The target was the hydrogenase maturation factor HypA from Fastidiosibacteraceae.

Target sequence: MHEFSLCQSVITIVLDKAKSMGYEAQAVRQIELGVGQLAGVDIESMRFWFPVAAKDTPLVQSILNIAIKPAWAHCLTCTHDYQLSRFYDACPKCQSHDKEILTGQDMLVEKIEFVTSE

Starting nanobody (numbered sequentially, not by an antibody scheme): QVQLVESGGGSVQAGGSLRLSCAASGNTFSIYAMGWFRQAPGKEREGVAALIIGDGSTYYADSVKGRFTVSLDNAKNTVYLQMNSLKPEDTALYYCAARLSGGVKRFLRPPIYDYWGQGTQVTVSA

This is the structural model for those sequences.
Amino acid sequence: MHEFSLCQSVITIVLDKAKSMGYEAQAVRQIELGVGQLAGVDIESMRFWFPVAAKDTPLVQSILNIAIKPAWAHCLTCTHDYQLSRFYDACPKCQSHDKEILTGQDMLVEKIEFVTSE
Amino acid sequence: QVQLVESGGGSVQAGGSLRLSCAASGNTFSIYAMGWFRQAPGKEREGVAALIIGDGSTYYADSVKGRFTVSLDNAKNTVYLQMNSLKPEDTALYYCAARLSGGVKRFLRPPIYDYWGQGTQVTVSA
């Protein structure tokens, strides 16, 4: 299950970042995950598998929030930057398919919210 | 969220210097790169300079190479743009921007940046 493995990776990243920031892992309340439009990730599958992946970890009570990030390309023919939803989308200005993807192909933990002192 | 606040703009005569500051606050642990952009009236926003936080690599638009220097103060979470030998063509609203992740190219292209400041005006008179 591709998304289950991605959830495990997110958990590892969050635990490492919490430690480097000086927080106890159990203090993590919410995780803000940015997922690129072209990342090849099924968002609903991520939401389904996250509590399963987190069950036997310190993140068992944390909440995963996911935001989809737009993908952008730089046209190598006319230099126009344009938003795209599919790899095959052509430059809207010159209709060239010759492009370089600028962003929107990856997944990133953007923010970790911690419980305040209790 | 990351908040970016620019400062240091103002008016100066041609040949003068200014130093812009961009203070980053909030959840800054994931900032990968910082960029400076500018927009003159009637023109598109253009990249000026960029800095990669992890290794200190810098990138400059051809129009500012040798005159502008981008630098970082990690202790203050602040990026600077030192602008020397200013020209009237440098007149613009200058923006600071932050990119949260690696795996990108073309650090002077606006769409790769996730957070933007409100801008600070630089005016260079002849």
């Amino acid at each position: 299950m591709h998304e289950f493995s991605l959830c495990q990776s997110v958990i590892t990243i969050v635990l490492d970042k919490a430690k480097s920031m000086g927080y106890e892992a159990q203090a993590v309340r919410q995780i803000e995950l940015g997922v690129g439009q072209l990342a090849g990730v099924d968002i609903e599958s991520m939401r389904f598998w996250f509590p399963v992946a987190a069950k036997d970890t310190p993140l068992v009570q944390s909440i995963l929030n996911i935001a989809i990030k737009p993908a952008w390309a730089h046209c190598l023919t006319c230099t126009h930057d344009y938003q795209l939803s599919r790899f095959y989308d052509a430059c809207p200005k010159c209709q060239s398919h010759d492009k370089e993807i600028l962003t929107g192909q990856d997944m990133l933990v953007e923010k970790i919210e911690f419980v305040t002192s209790e | 969220q990351v908040q970016l606040v620019e400062s240091g703009g103002g008016s100066v005569q041609a040949g003068g210097s200014l130093r812009l500051s961009c203070a980053a606050s909030g959840n800054t642990f994931s900032i990968y790169a910082m960029g400076w952009f500018r927009q003159a009236p009637g023109k598109e926003r253009e990249g000026v300079a960029a800095l990669i936080i992890g290794d200190g690599s810098t990138y400059y638009a051809d129009s500012v190479k040798g005159r502008f220097t981008v630098s970082l103060d990690n202790a203050k979470n602040t990026v600077y743009l030192q602008m020397n030998s200013l020209k009237p063509e440098d007149t613009a609203l200058y923006y600071c921007a932050a990119r949260l992740s690696g795996g990108v190219k073309r650090f002077l292209r606006p769409p790769i940046y996730d957070y933007w400041g409100q801008g600070t005006q630089v005016t260079v008179s002849a």

All structures and binding outcomes described here are computed predictions, with no experimental measurements behind them.

In the first trial, N27L+F29P+S30G+R109F weakened predicted binding. In the starting nanobody, Asn27 of CDR1 had rested against target Lys111, Phe29 against target Lys17 and Glu110 to Ile112, and Ser30 had grazed target Glu110. Arg109 of CDR3 had formed a salt bridge with target Asp81. The variant could not be placed reliably on the target. Loss of the aromatic ring at 29 or the charge at 109 may have contributed, but the effects could not be separated.

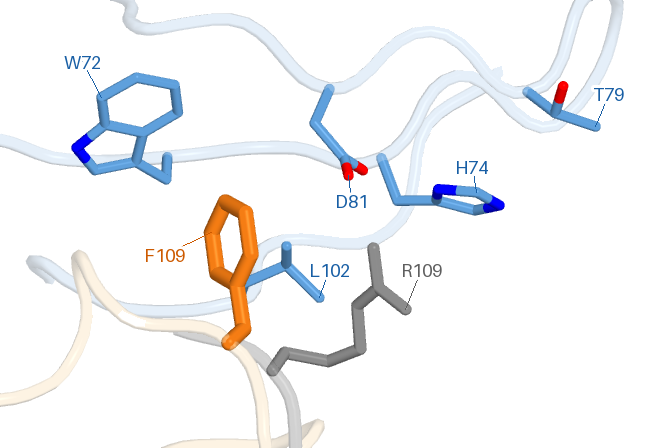
R109F is shown with target Trp72, His74, Asp81 and Leu102; in close-ups the old side chain is gray, the new one orange and the target's residues blue. Here and below, any dashes link polar atoms that lie close in one sampled model; the discussion ignores those that don't recur across predictions.

N27Y+L100I+R109Y+P111L underperformed the parent sequence in silico. Tyr27 made no persistent contact, although neighboring Thr28 and Phe29 reached target Ile112 and Ile13, respectively. In CDR3, Ile100 touched target Leu108 instead of Glu110, and Leu111 kept the proline's contacts with target Trp72 and Asp81 but not Leu102. Tyr109 hydrogen-bonded to target His74 but could not form the salt bridge with Asp81, one possible cost among several.

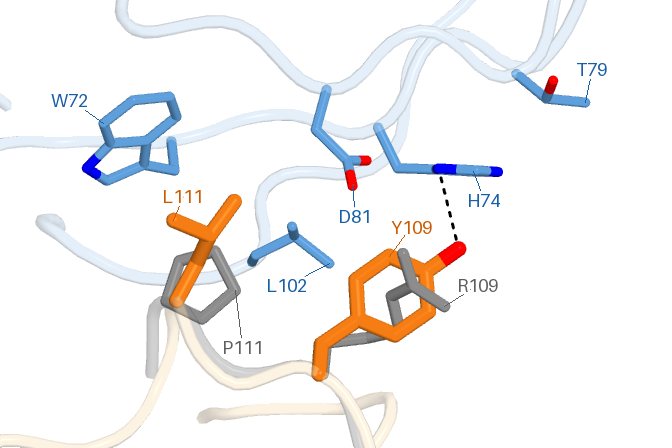
R109Y and P111L are shown with target Trp72, His74, Asp81 and Leu102.

I112L alone was predicted to diminish binding. This CDR3 position lay against target Leu102 both before and after the substitution, so the contacts did not explain the result.

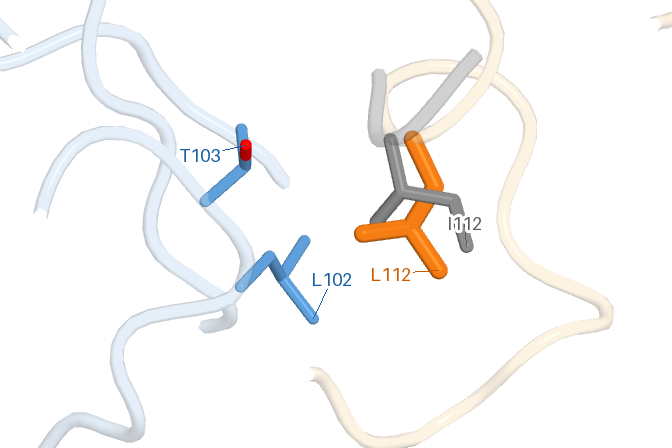
I112L is shown with target Leu102 and Thr103.

Predicted binding was also weaker with F29Y+S30A+S101D+R109K, for which no dependable complex was obtained. Tyr29 added a hydroxyl to a ring that had adjoined target Ile112, and Asp101 put a charge where CDR3 had met the hydrophobic target Leu108. Lys109 preserved the charge that had paired with target Asp81, but not arginine's reach or hydrogen-bonding geometry. No single substitution could be blamed.

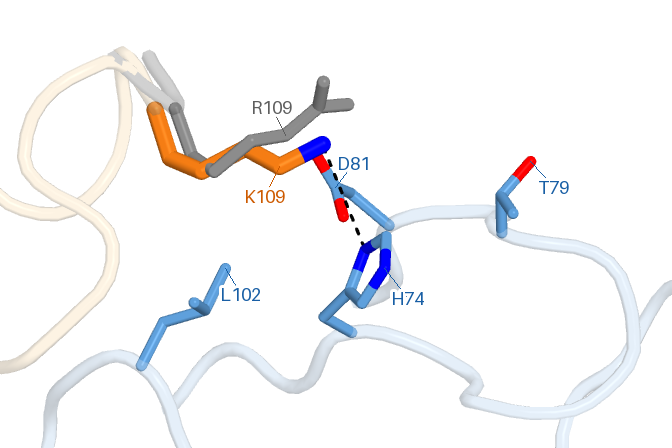
R109K is shown with target His74, Thr79, Asp81 and Leu102.

N27Q was predicted to boost binding. Whereas Asn27 had contacted only target Lys111, Gln27 also reached target Met21 and hydrogen-bonded to the backbone of target Ile112. The longer side chain may have secured CDR1 enough to offset the loss of Phe29's contacts with target Glu110 and Lys111. This variant became the parent sequence.

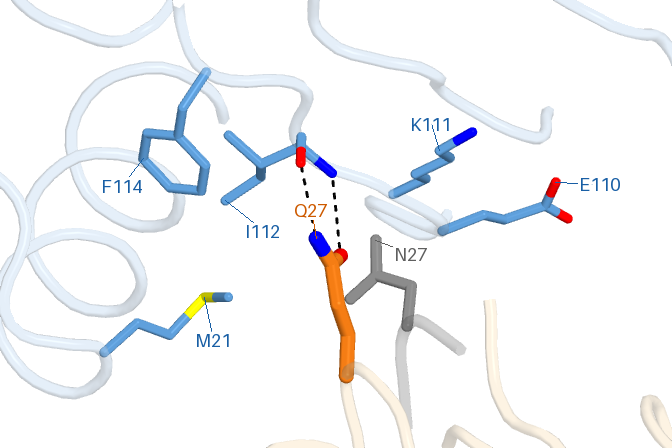
N27Q is shown with target Met21, Glu110, Lys111 and Ile112.

With V104T, predicted binding was essentially unchanged. Val104 of CDR3 had only brushed target Leu102, whereas the threonine hydroxyl hydrogen-bonded to that residue's backbone. Binder Pro111 meanwhile lost contact with target Leu102, perhaps canceling the gain. The substitution was not retained at this stage.

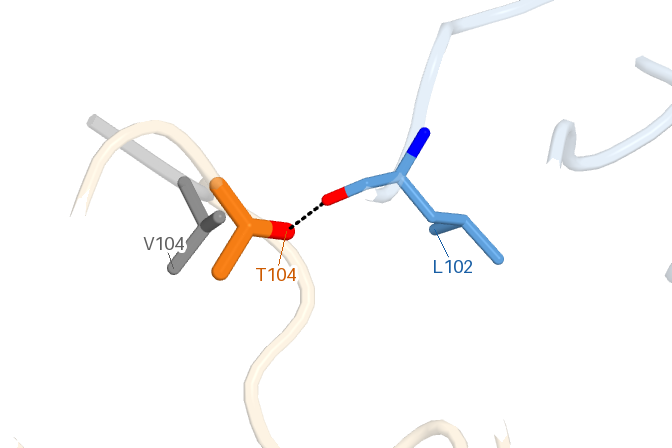
V104T is shown with target Leu102.

Q27R+S30F+L100F+R109P made predicted binding far weaker, and the position of the nanobody became uncertain. Arg27 introduced positive charge where glutamine had lain beside target Lys111. The phenylalanines added bulk at positions that had been near target Lys17 and Leu108. Pro109 removed the salt bridge to target Asp81 and would also be expected to restrict the CDR3 backbone. Any of these could have mattered.

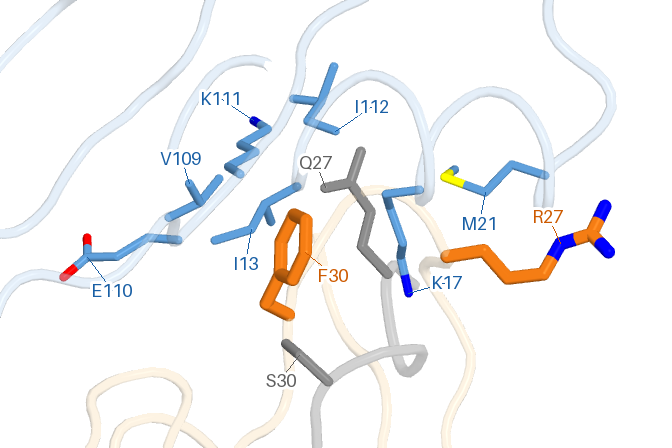
Q27R and S30F are shown with target Ile13, Lys17, Met21, Lys111 and Ile112.

Q27W outperformed the parent sequence in silico and replaced it. Trp27 gave up glutamine's contacts with target Met21, Lys111 and Ile112 and formed no lasting ones of its own. Instead, binder Thr28 settled against target Ile112 and hydrogen-bonded to its backbone, while Phe29 traded target Met21 for Ile13. The benefit therefore appeared indirect, arising from a reseating of CDR1. Similar contacts had appeared with Tyr27, where the accompanying substitutions may have masked any benefit.

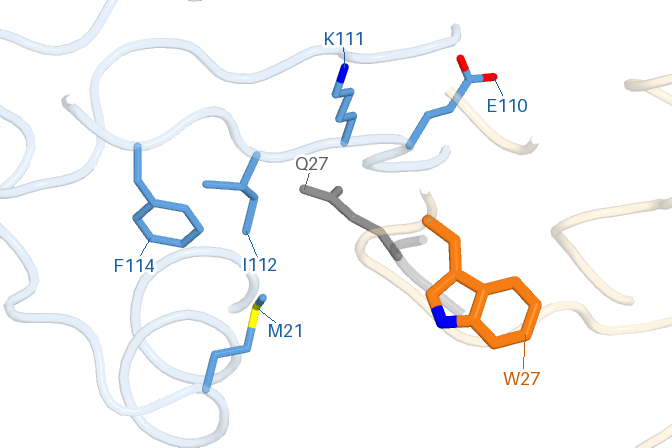
Q27W is shown with target Met21, Glu110, Lys111 and Ile112.

R106S diminished predicted binding. Arg106 of CDR3 had extended along target His74 and Leu102 and formed a salt bridge with target Glu100. The short, neutral serine only skimmed Glu100 and Leu102, and binder Pro111 lost contact with target Asp81 and Leu102. A new salt bridge between binder Asp114 and target Lys69 did not compensate, suggesting that this site favored a long, positively charged side chain.

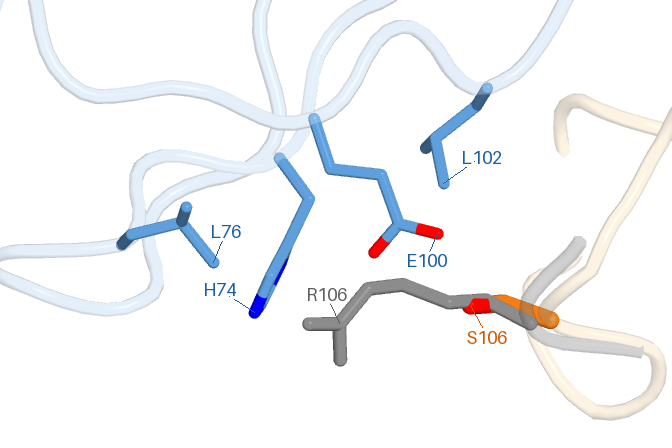
R106S is shown with target His74, Leu76, Glu100 and Leu102.

Predicted binding was weaker after T28S. Ser28 kept the hydrogen bond to the backbone of target Ile112, and its own backbone bonded to target Lys17. However, it lacked threonine's close packing with those two residues, and binder Arg106 fitted less closely against target Glu100. The threonine methyl group thus seemed to supply useful nonpolar contact in CDR1.

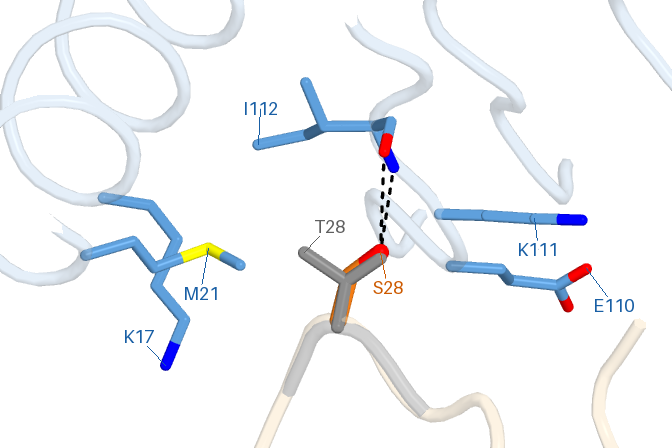
T28S is shown with target Lys17, Met21, Lys111 and Ile112.

L100T+R106M+R109W+I112L underperformed the parent sequence by a wide margin in silico and yielded no trustworthy binding geometry. It removed the arginines that had paired with target Glu100 and Asp81, shortened the side chain lying against target Leu108 and Glu110, and repeated the previously unfavorable I112L. Stripping positive charge from CDR3 was a plausible cause, though it was not isolated.

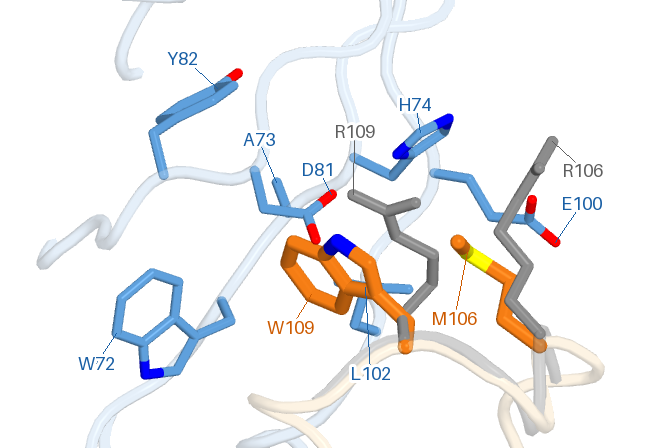
R106M and R109W are shown, with the variant laid onto the earlier design's pose, near target Trp72, His74, Asp81, Glu100 and Leu102.

L100Y was predicted to diminish binding. Tyr100 preserved the leucine's contacts with target Leu108 and Glu110 and added a hydrogen bond to the Glu110 backbone. Elsewhere in CDR3, Arg106 lost its close packing with target Glu100. The larger ring may have shifted the loop, but the local contacts did not account for the decline.

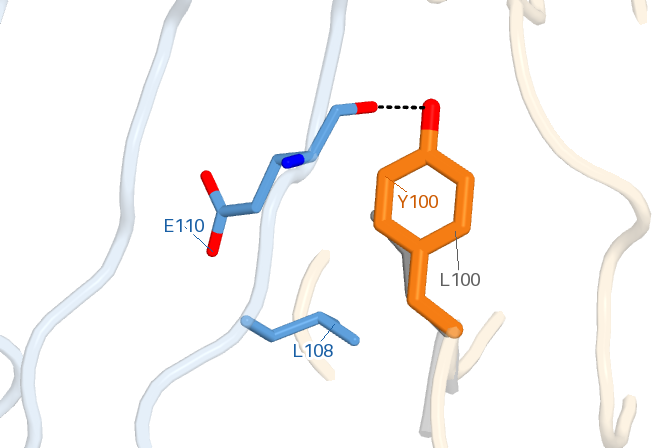
L100Y is shown with target Leu108 and Glu110.

S101V likewise gave weaker predicted binding. Valine, like serine, contacted only target Leu108, and binder Arg106 again loosened against target Glu100. Added hydrophobicity without added reach apparently offered nothing at this CDR3 position.

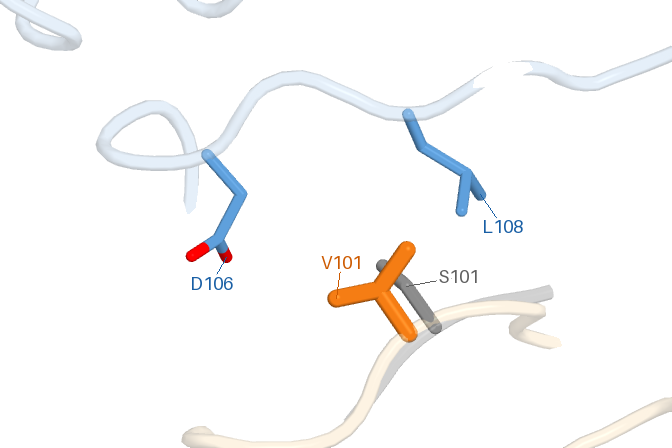
S101V is shown with target Asp106 and Leu108.

Predicted binding was stronger with S30R+S101Y+G102T+V104T, which became the parent sequence. Where Ser101 had met only target Leu108, Tyr101 spread across target Lys69, Asp106, Met107, Leu108 and Glu110, and hydrogen-bonded to Glu110 and the backbone of target Gly34. Thr104 lay against target Leu102 and hydrogen-bonded to target Glu100. Arg30 remained without a stable partner, and Thr102, like the glycine, only grazed target Asp106.

Elsewhere, binder Asp114 formed a salt bridge with target Lys69 and binder Tyr115 hydrogen-bonded to target Glu110, while Arg99 lost its bond to target Thr103 and Leu100 left target Leu108. Tyr101 was a plausible contributor, since its ring and hydroxyl suited this mixed polar and nonpolar surface, but it was never tested alone.

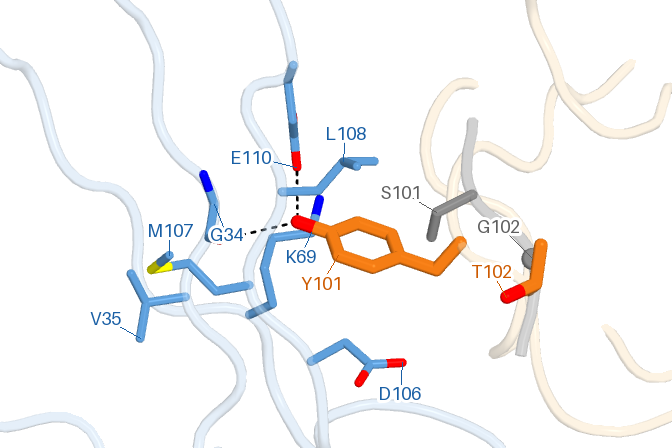
S101Y and G102T are shown with target Gly34, Lys69, Asp106, Met107, Leu108 and Glu110.

T104S performed comparably to the parent sequence in silico and was not adopted. Serine kept both the hydrogen bond to target Glu100 and the contact with target Leu102, suggesting that the methyl group was dispensable here, unlike at binder position 28.

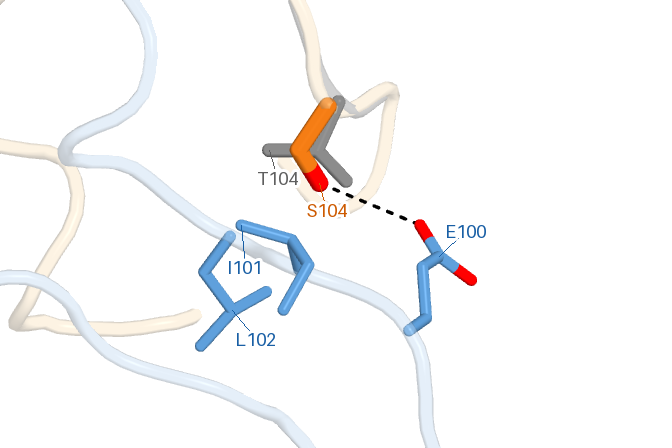
T104S is shown with target Glu100, Ile101 and Leu102.

The best design overall carried N27W+S30R+S101Y+G102T+V104T relative to the starting nanobody. Its predicted binding was far stronger than at the start, and its interface was modeled with confidence.

Final sequence: QVQLVESGGGSVQAGGSLRLSCAASGWTFRIYAMGWFRQAPGKEREGVAALIIGDGSTYYADSVKGRFTVSLDNAKNTVYLQMNSLKPEDTALYYCAARLYTGTKRFLRPPIYDYWGQGTQVTVSA

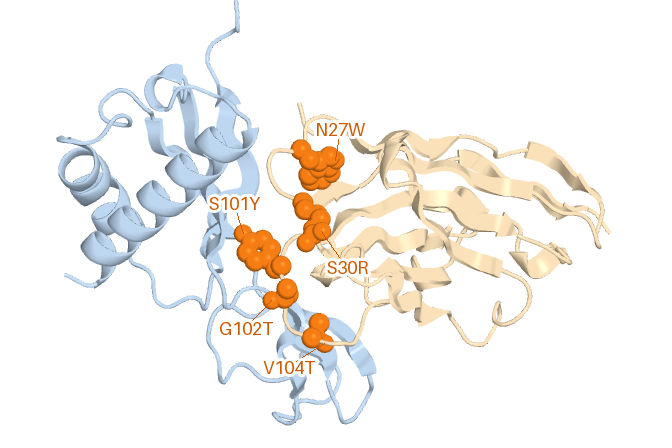
The whole final complex is shown with the target pale blue, the binder pale orange and the side chains that differ from the start as orange spheres.

Overall, the predictions favored a CDR1 that covered target Ile13, Lys17, Met21 and Ile112, with Thr28 supplying a methyl group and a hydrogen bond and Phe29 an aromatic ring. Tryptophan was preferred at binder position 27, apparently for its effect on these neighbors. In CDR3, they favored long, positive side chains at 106 and 109 opposite target Glu100 and Asp81, although only Arg106 was tested alone. Pro111 covered target Trp72, and binder Ile112 rested on target Leu102. The best design also placed a large, hydroxyl-bearing aromatic at 101 across the surface around target Leu108, with Asp114 and Tyr115 engaging target Lys69 and Glu110. Position 104 accepted either threonine or serine. The predictions argued against serine at 28 or 106, tyrosine at 100, valine at 101 and leucine at 112, and against every tested combination that replaced Phe29 or Arg109.